# Nanobody substitutions against a Rhizoctonia solani inhibitor I9 domain-containing protein

Target: MSNTSSAPIFLASHNAIPNKYLVRLNDDADVSSHLNWLQQRPNDGLSKVEVTNKFKSINGYGAELGGPVLNELANRPEVKTIAQDRQADW

Starting nanobody (both chains numbered sequentially): DVQLVESGGGLVQPGGSLRLSCAASESILPFLDVAWYRQGPGEQRELVAVITKFDSIKYADSVKGRFTISRDNAKNMVYLLMSNLRPEDTAVYYCNRDRNGPWGQGTQVTVSS

Backbone model:
């Protein structure tokens, strides 16, 4: 009812890292509860989830995510933004 | 598309300090690697410092121990604190997501006695 839209997903246009995403939660979200939900999802071999990094300065994380998990994640009310990770060339 | 805008340049004496700012136009700055580059008169643009999205930091050898890069995600800013400045630090300074552009106008730093 109050959750009428999914979080935006920003895809990488260059140097995308396959299946690697960066997830920002709302500042007041409990990241531990969120990750517990994420990692307890049924594993059907196509929905693999592996948290690879936690951010120090925002409430968020990086993870390897299968395609169906990505859309489900975007629909979570505590998820603010998702972006596809990329390899910067600096 | 994210635009990064440099500011904070100026004229400073050798041994002085200056803080440059890099402002992002959108709130995805925490997901970006951000790098500072500089281009001196008649020179090629060179990498100065990088802060990755996971807060790992790299500096060019010529500035290690004198420059500090930092990120303030609440203010949507990346900073370059330059200390103990030398005449050879004179350049236009740019911030960007990587070397591939697009480049802003940059901010001029001039170190002169």
């Amino acid at each position: 009812m109050s959750n009428t839209s999914s979080a935006p997903i920003f895809l990488a246009s260059h140097n995308a890292i396959p299946n690697k995403y960066l997830v920002r939660l709302n500042d007041d979200a409990d990241v531990s509860s969120h990750l517990n939900w994420l990692q307890q999802r049924p594993n059907d071999g196509l929905s693999k989830v592996e948290v690879t990094n936690k951010f120090k300065s925002i409430n968020g994380y990086g993870a390897e995510l299968g395609g169906p998990v990505l859309n489900e994640l975007a629909n979570r009310p505590e998820v603010k933004t998702i972006a596809q990770d990329r390899q910067a060339d600096w | 598309d994210v635009q990064l805008v440099e500011s904070g340049g100026g004229l400073v004496q050798p041994g002085g300090s200056l803080r440059l700012s890099c402002a992002a136009s959108e709130s995805i700055l925490p997901f970006l690697d951000v790098a500072w580059y500089r281009q001196g008169p008649g020179e090629q643009r060179e990498l100065v410092a990088v802060i990755t999205k996971f807060d790992s930091i790299k500096y060019a050898d010529s500035v290690k121990g004198r420059f500090t890069i930092s990120r303030d995600n609440a203010k949507n800013m990346v900073y370059l604190l330059m200390s103990n400045l030398r005449p050879e630090d004179t350049a236009v300074y740019y911030c960007n997501r990587d070397r591939n552009g697009p480049w802003g106008q940059g901010t001029q730093v001039t170190v002169s006695s």

Nothing was tested at the bench: all structures and effects on binding are model predictions.

## Trial 1: I28->T/K53->R/D55->G

The interface after I28->T/K53->R/D55->G was predicted to be less stable, so the starting design remained the baseline. In CDR1, T28 still lay against the target's F10. In CDR2, R53 kept the salt bridge to the target's D85 but lost its F55, while position 55 gave up only marginal contacts. Reduced hydrophobic packing may explain the result.

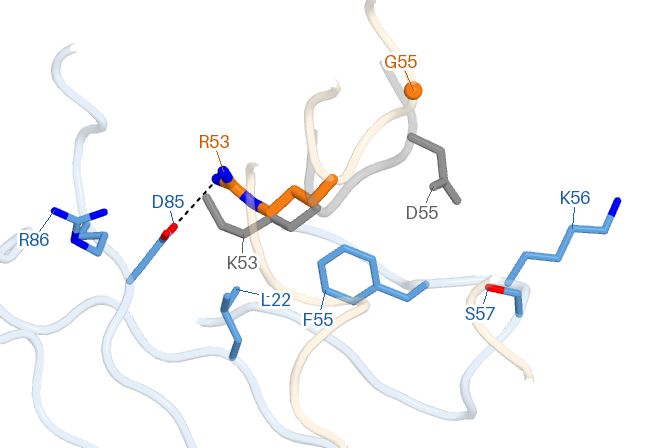
K53->R/D55->G near the target's L22, F55, S57 and D85, with old side chains gray, new ones orange and target residues blue. In every panel, a dashed line is a polar contact in that particular model; the text counts only contacts that most of the models share.

## Trial 2: T52->S/R97->F

T52->S/R97->F basically left predicted binding as it was, and was not kept. In CDR3, F97 replaced a like-charge pairing with the target's R86 with packing, but the binder's D98 lost its salt bridge to that arginine, so the effects may have cancelled. In CDR2, S52 lost only a faint contact with the target's W90.

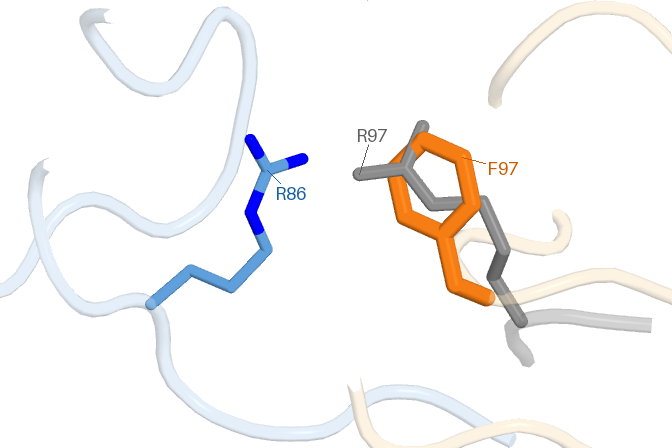
R97->F beside the target's R86.

## Trial 3: S27->G/V50->S

The S27->G/V50->S variant looked like neither a better nor a worse binder in the model, and the baseline stood. CDR1 position 27 still only grazed the target's R24. In CDR2, serine met the target's W90 as valine had, suggesting that this contact did not require a hydrophobic side chain.

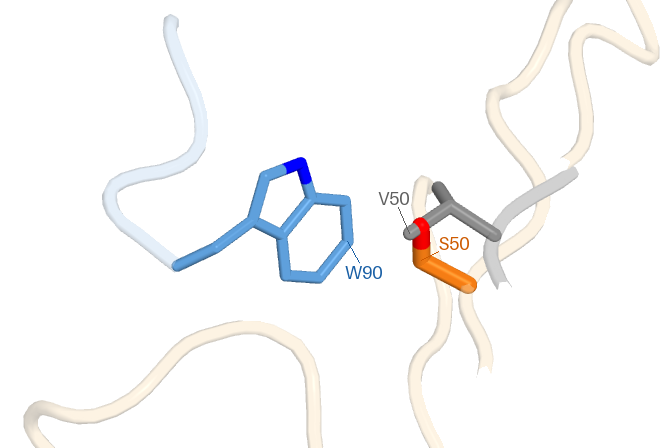
V50->S beside the target's W90.

## Trial 4: N100->S

N100->S gave predicted affinity on a par with the baseline and was not adopted. This CDR3 position brushed the target's D89 as asparagine and its H14 as serine, so little seemed to depend on it here.

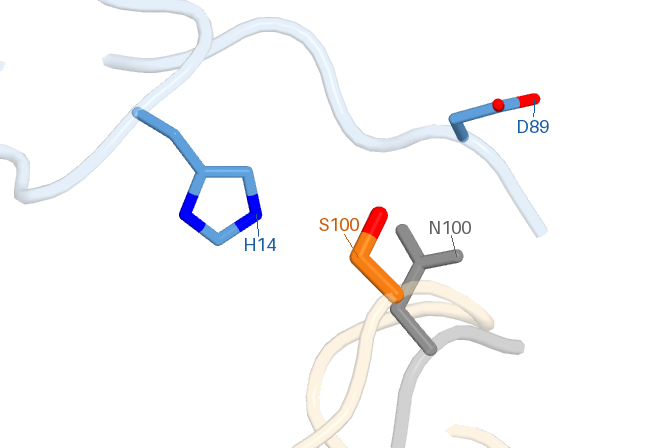
N100->S near the target's H14 and D89.

## Trial 5: D33->E/T52->K/D98->G

The modelled grip of the D33->E/T52->K/D98->G variant loosened, and it was dropped. In CDR1, E33 still packed against the target's A88 and W90, and K52 hardly reached that tryptophan. G98 gave up the salt bridge to the target's R86 and packing with A88 and D89. The loss could not be assigned to any one substitution.

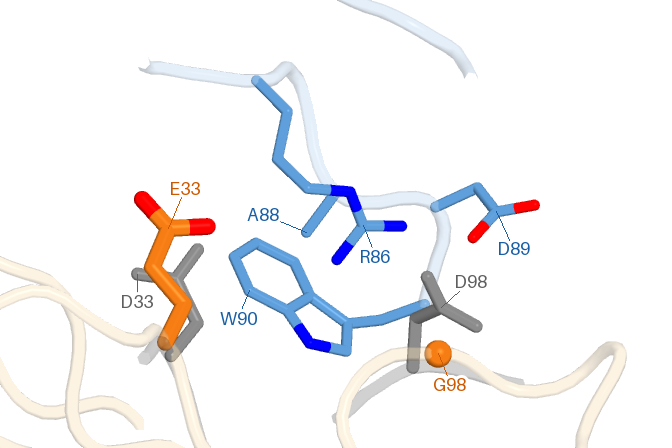
D98->G/D33->E near the target's R86, A88, D89 and W90.

## Trial 6: F31->V

The F31->V variant was predicted to associate as readily as the baseline, which stayed in place. The CDR1 phenylalanine had covered the target's L22, V23, R24, F55, I58, T81 and A83. Valine retained only L22, F55 and I58, perhaps the essential hydrophobic part. New contacts from the binder's D1 to the target's S13 and R86 may also have compensated.

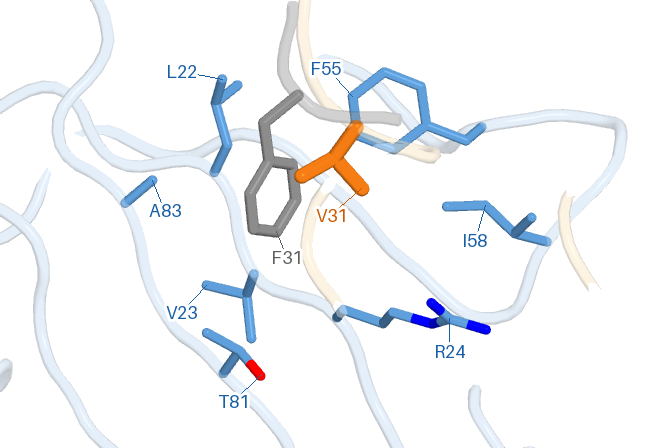
F31->V among the target's L22, R24, F55, I58 and T81.

## Trial 7: D98->Y

The interface after D98->Y was predicted to be far less stable, and the variant was discarded. Aspartate had paired with the target's R86 and rested against A88 and D89. The bulky ring may have been hard to accommodate, but no reliable binding arrangement emerged to show why.

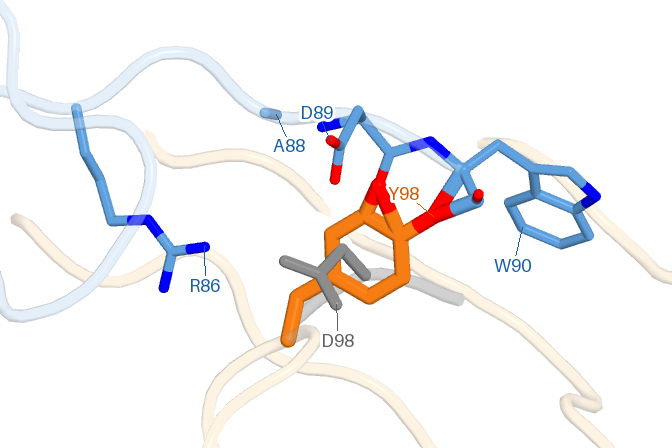
D98->Y with the target's R86, A88, D89 and W90.

## Trial 8: P30->Y/F54->L/N100->S

P30->Y/F54->L/N100->S greatly boosted predicted binding and became the baseline. In CDR1, proline had touched only the target's I58, whereas Y30 also packed against R24 and hydrogen-bonded to T81. The neighbouring binder residue F31 gained the target's I82. In CDR2, L54 kept the target's F55 but lost its N53, and S100 stayed peripheral. Tyrosine's long ring and hydroxyl offered the likeliest explanation, although this trial did not isolate them.

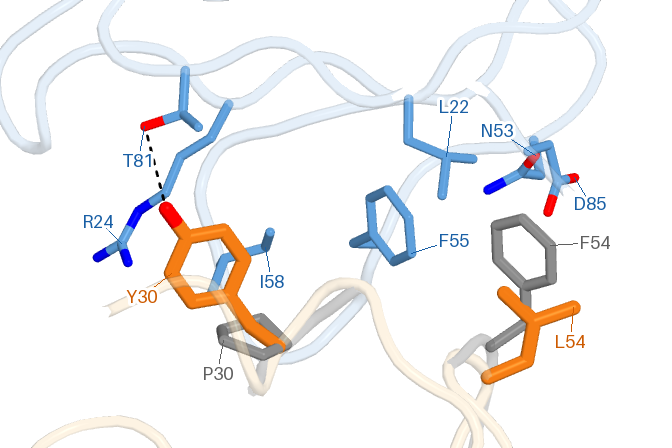
P30->Y/F54->L near the target's R24, N53, F55, I58 and T81.

## Trial 9: K53->Q/R99->K

The K53->Q/R99->K variant looked like a worse binder in the model and was set aside. Q53 traded the salt bridge to the target's D85 for a hydrogen bond and lost L22 and F55. In CDR3, K99 kept the backbone hydrogen bond to the target's D89 and added a salt bridge, but left W90. Losing lysine's charge and aliphatic packing at position 53 was a plausible cause.

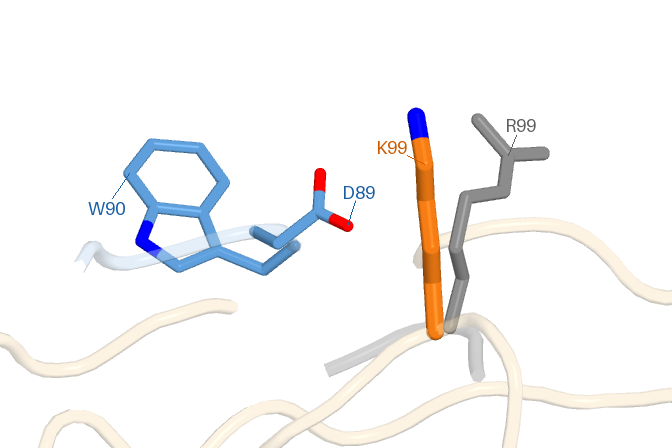
R99->K beside the target's D89 and W90.

## Trial 10: D98->P

D98->P brought a large loss of predicted affinity and was not kept. Proline reached the target's W90 but gave up aspartate's contacts with R86, A88 and D89. The backbone hydrogen bond between the binder's R99 and the target's D89 also vanished, suggesting that the rigid ring distorted CDR3.

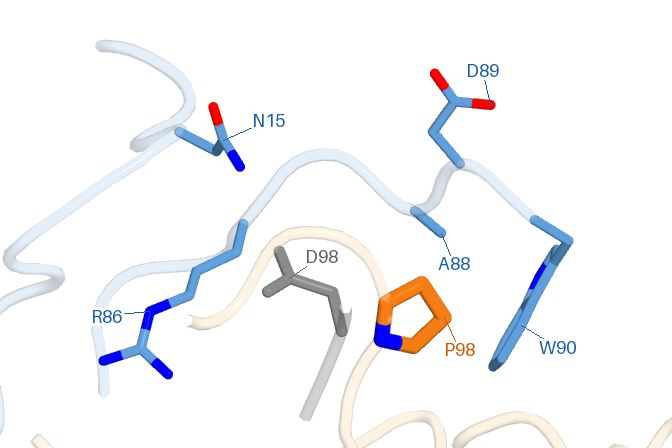
D98->P near the target's R86, A88, D89 and W90.

## Trial 11: D98->G

The modelled grip of the D98->G variant tightened, making it the baseline. Glycine lost the salt bridge to the target's R86 and only skimmed D89 and W90. However, the binder's L47 and K58 now packed against the target's W90, and its R97 against R86. Removing the side chain may have let the surfaces settle together. Trial 5 had carried this substitution with different partners, on an earlier baseline.

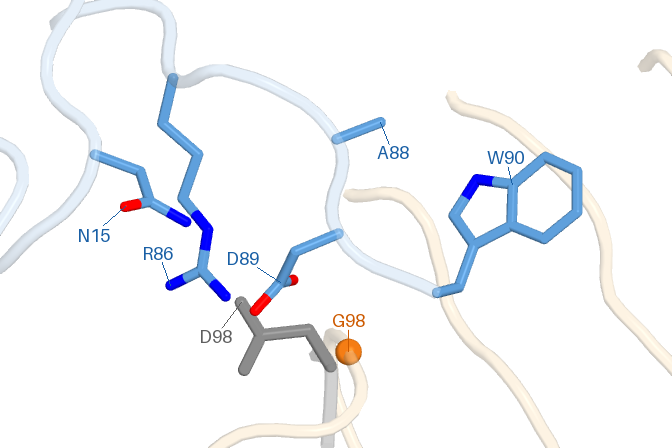
D98->G near the target's R86, A88, D89 and W90.

## Trial 12: I28->L/F31->L/G98->Y

The I28->L/F31->L/G98->Y variant was predicted to associate less readily, and the baseline held. The nanobody shifted on the target: L28 left the target's F10, and L31 moved there from the patch around L22, F55 and I58. Y98 packed against the target's R86 and hydrogen-bonded to the D89 backbone. Vacating the hydrophobic patch probably hurt, though any of the substitutions could have driven the shift.

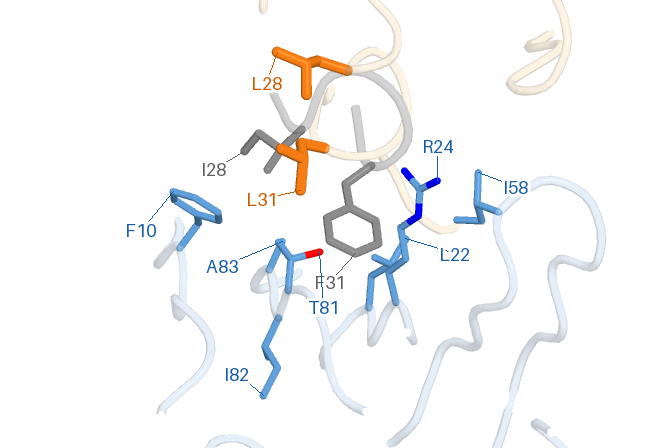
F31->L/I28->L with the target's F10, L22, R24, I58 and T81.

## Trial 13: D33->L/R99->H/G101->L

The interface after D33->L/R99->H/G101->L was computed to be much less stable, and the variant was dropped. The binder's D33 and R99 had both lain against the target's W90, with R99 also bonded to the D89 backbone, while G101 in CDR3 had grazed the target's H14. The variant could not be placed with confidence, so contacts offered no explanation.

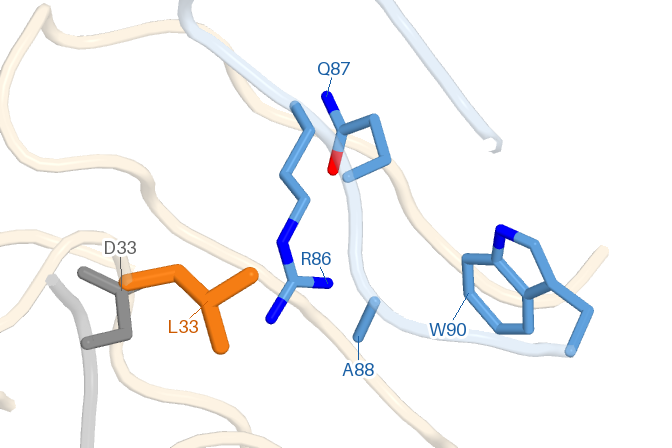
D33->L with the target's R86, Q87, A88 and W90.

## Trial 14: I28->Y/D33->F/K53->Y

I28->Y/D33->F/K53->Y sharply reduced predicted binding and was not carried forward. Y28 still met the target's F10, and F33 spread from W90 onto R86, Q87 and A88. Y53 kept the target's L22 and F55 but replaced the D85 salt bridge with a hydrogen bond. The binder's F31, K58 and R97 all lost packing, so crowding by the rings may have added to the cost of the lost charge pair.

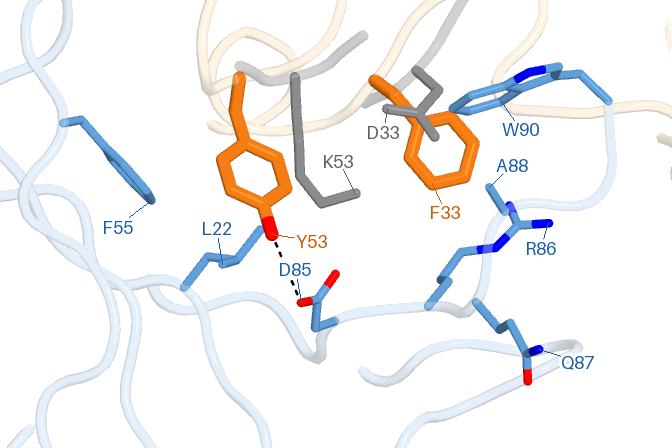
K53->Y/D33->F near the target's L22, F55, D85, R86 and W90.

## Trial 15: Y30->D

The Y30->D variant looked like a far worse binder in the model, so tyrosine stayed. Aspartate kept the target's I58 and formed a salt bridge with R24, but lost the ring's packing on that arginine and the hydrogen bond to T81. The binder's F31 also lost the target's I82. A complementary charge apparently could not replace tyrosine's reach and surface.

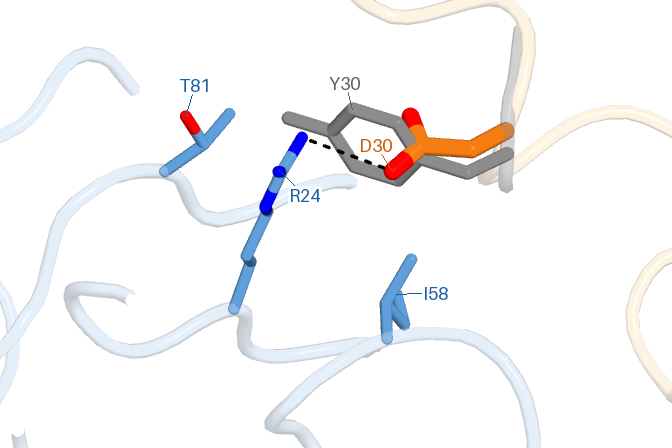
Y30->D beside the target's R24, I58 and T81.

## Trial 16: L32->M/G101->D

L32->M/G101->D gave a gain in predicted affinity and became the baseline. CDR1 position 32 made no lasting target contact with either side chain. Where glycine had only grazed the target's H14, D101 hydrogen-bonded to it and formed a salt bridge with R86, despite lying near the like-charged D89. The binder's S100 also gained a hydrogen bond to the target's N15. These polar contacts pointed to D101, though an indirect effect of M32 remained possible.

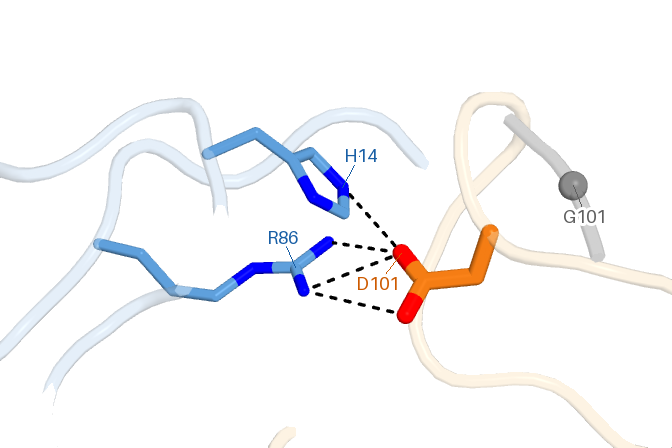
G101->D beside the target's H14 and R86.

## Trial 17: Y30->V

The modelled grip of the Y30->V variant loosened greatly, and the baseline was retained. Valine touched the target's I58 but reached neither R24 nor T81, and the binder's F31 again lost the target's I82. Like aspartate, it seemed too short to do tyrosine's job.

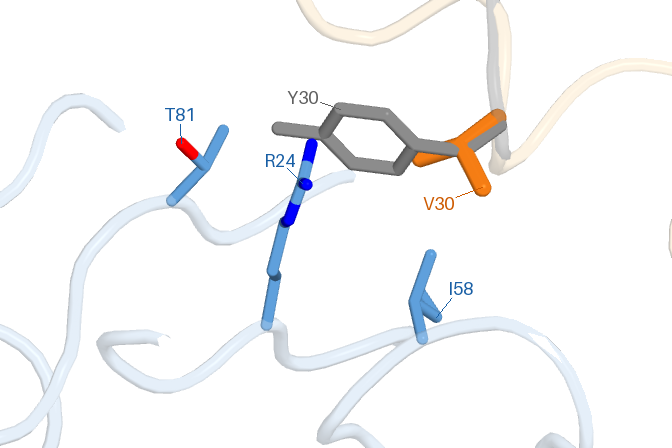
Y30->V beside the target's R24, I58 and T81.

## The best design and what the predictions favor

The best design, from trial 16, carried P30->Y/L32->M/F54->L/D98->G/N100->S/G101->D. It was predicted to bind far better than the starting nanobody, with a confidently modelled interface.

Final sequence: DVQLVESGGGLVQPGGSLRLSCAASESILYFMDVAWYRQGPGEQRELVAVITKLDSIKYADSVKGRFTISRDNAKNMVYLLMSNLRPEDTAVYYCNRGRSDPWGQGTQVTVSS

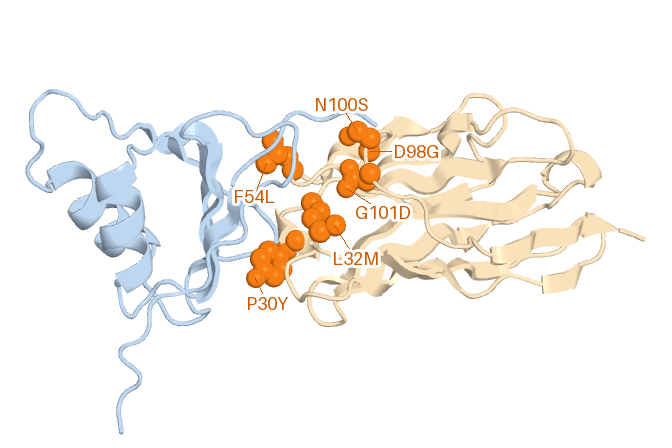
The whole final complex, with the target pale blue, the binder pale orange and side chains that differ from the start as orange spheres.

The predictions favored tyrosine at binder position 30, spanning the target's R24, I58 and T81, and a hydrophobic residue at 31 on its L22, F55 and I58. Phenylalanine covered that patch most fully, though valine was tolerated in the starting design. Lysine at 53 combined packing on the target's L22 and F55 with a salt bridge to D85. Every variant replacing it fared worse, although all carried other substitutions.

In CDR3, the predictions favored glycine at 98, a backbone hydrogen bond from 99 to the target's D89, and probably aspartate at 101 facing its H14 and R86. The target's W90 was held by the binder's D33, L47, V50 and K58.

The changes to avoid were short side chains at binder position 30 and proline or tyrosine at 98, with large hydrophobic residues at 33 also suspect, though never tried alone.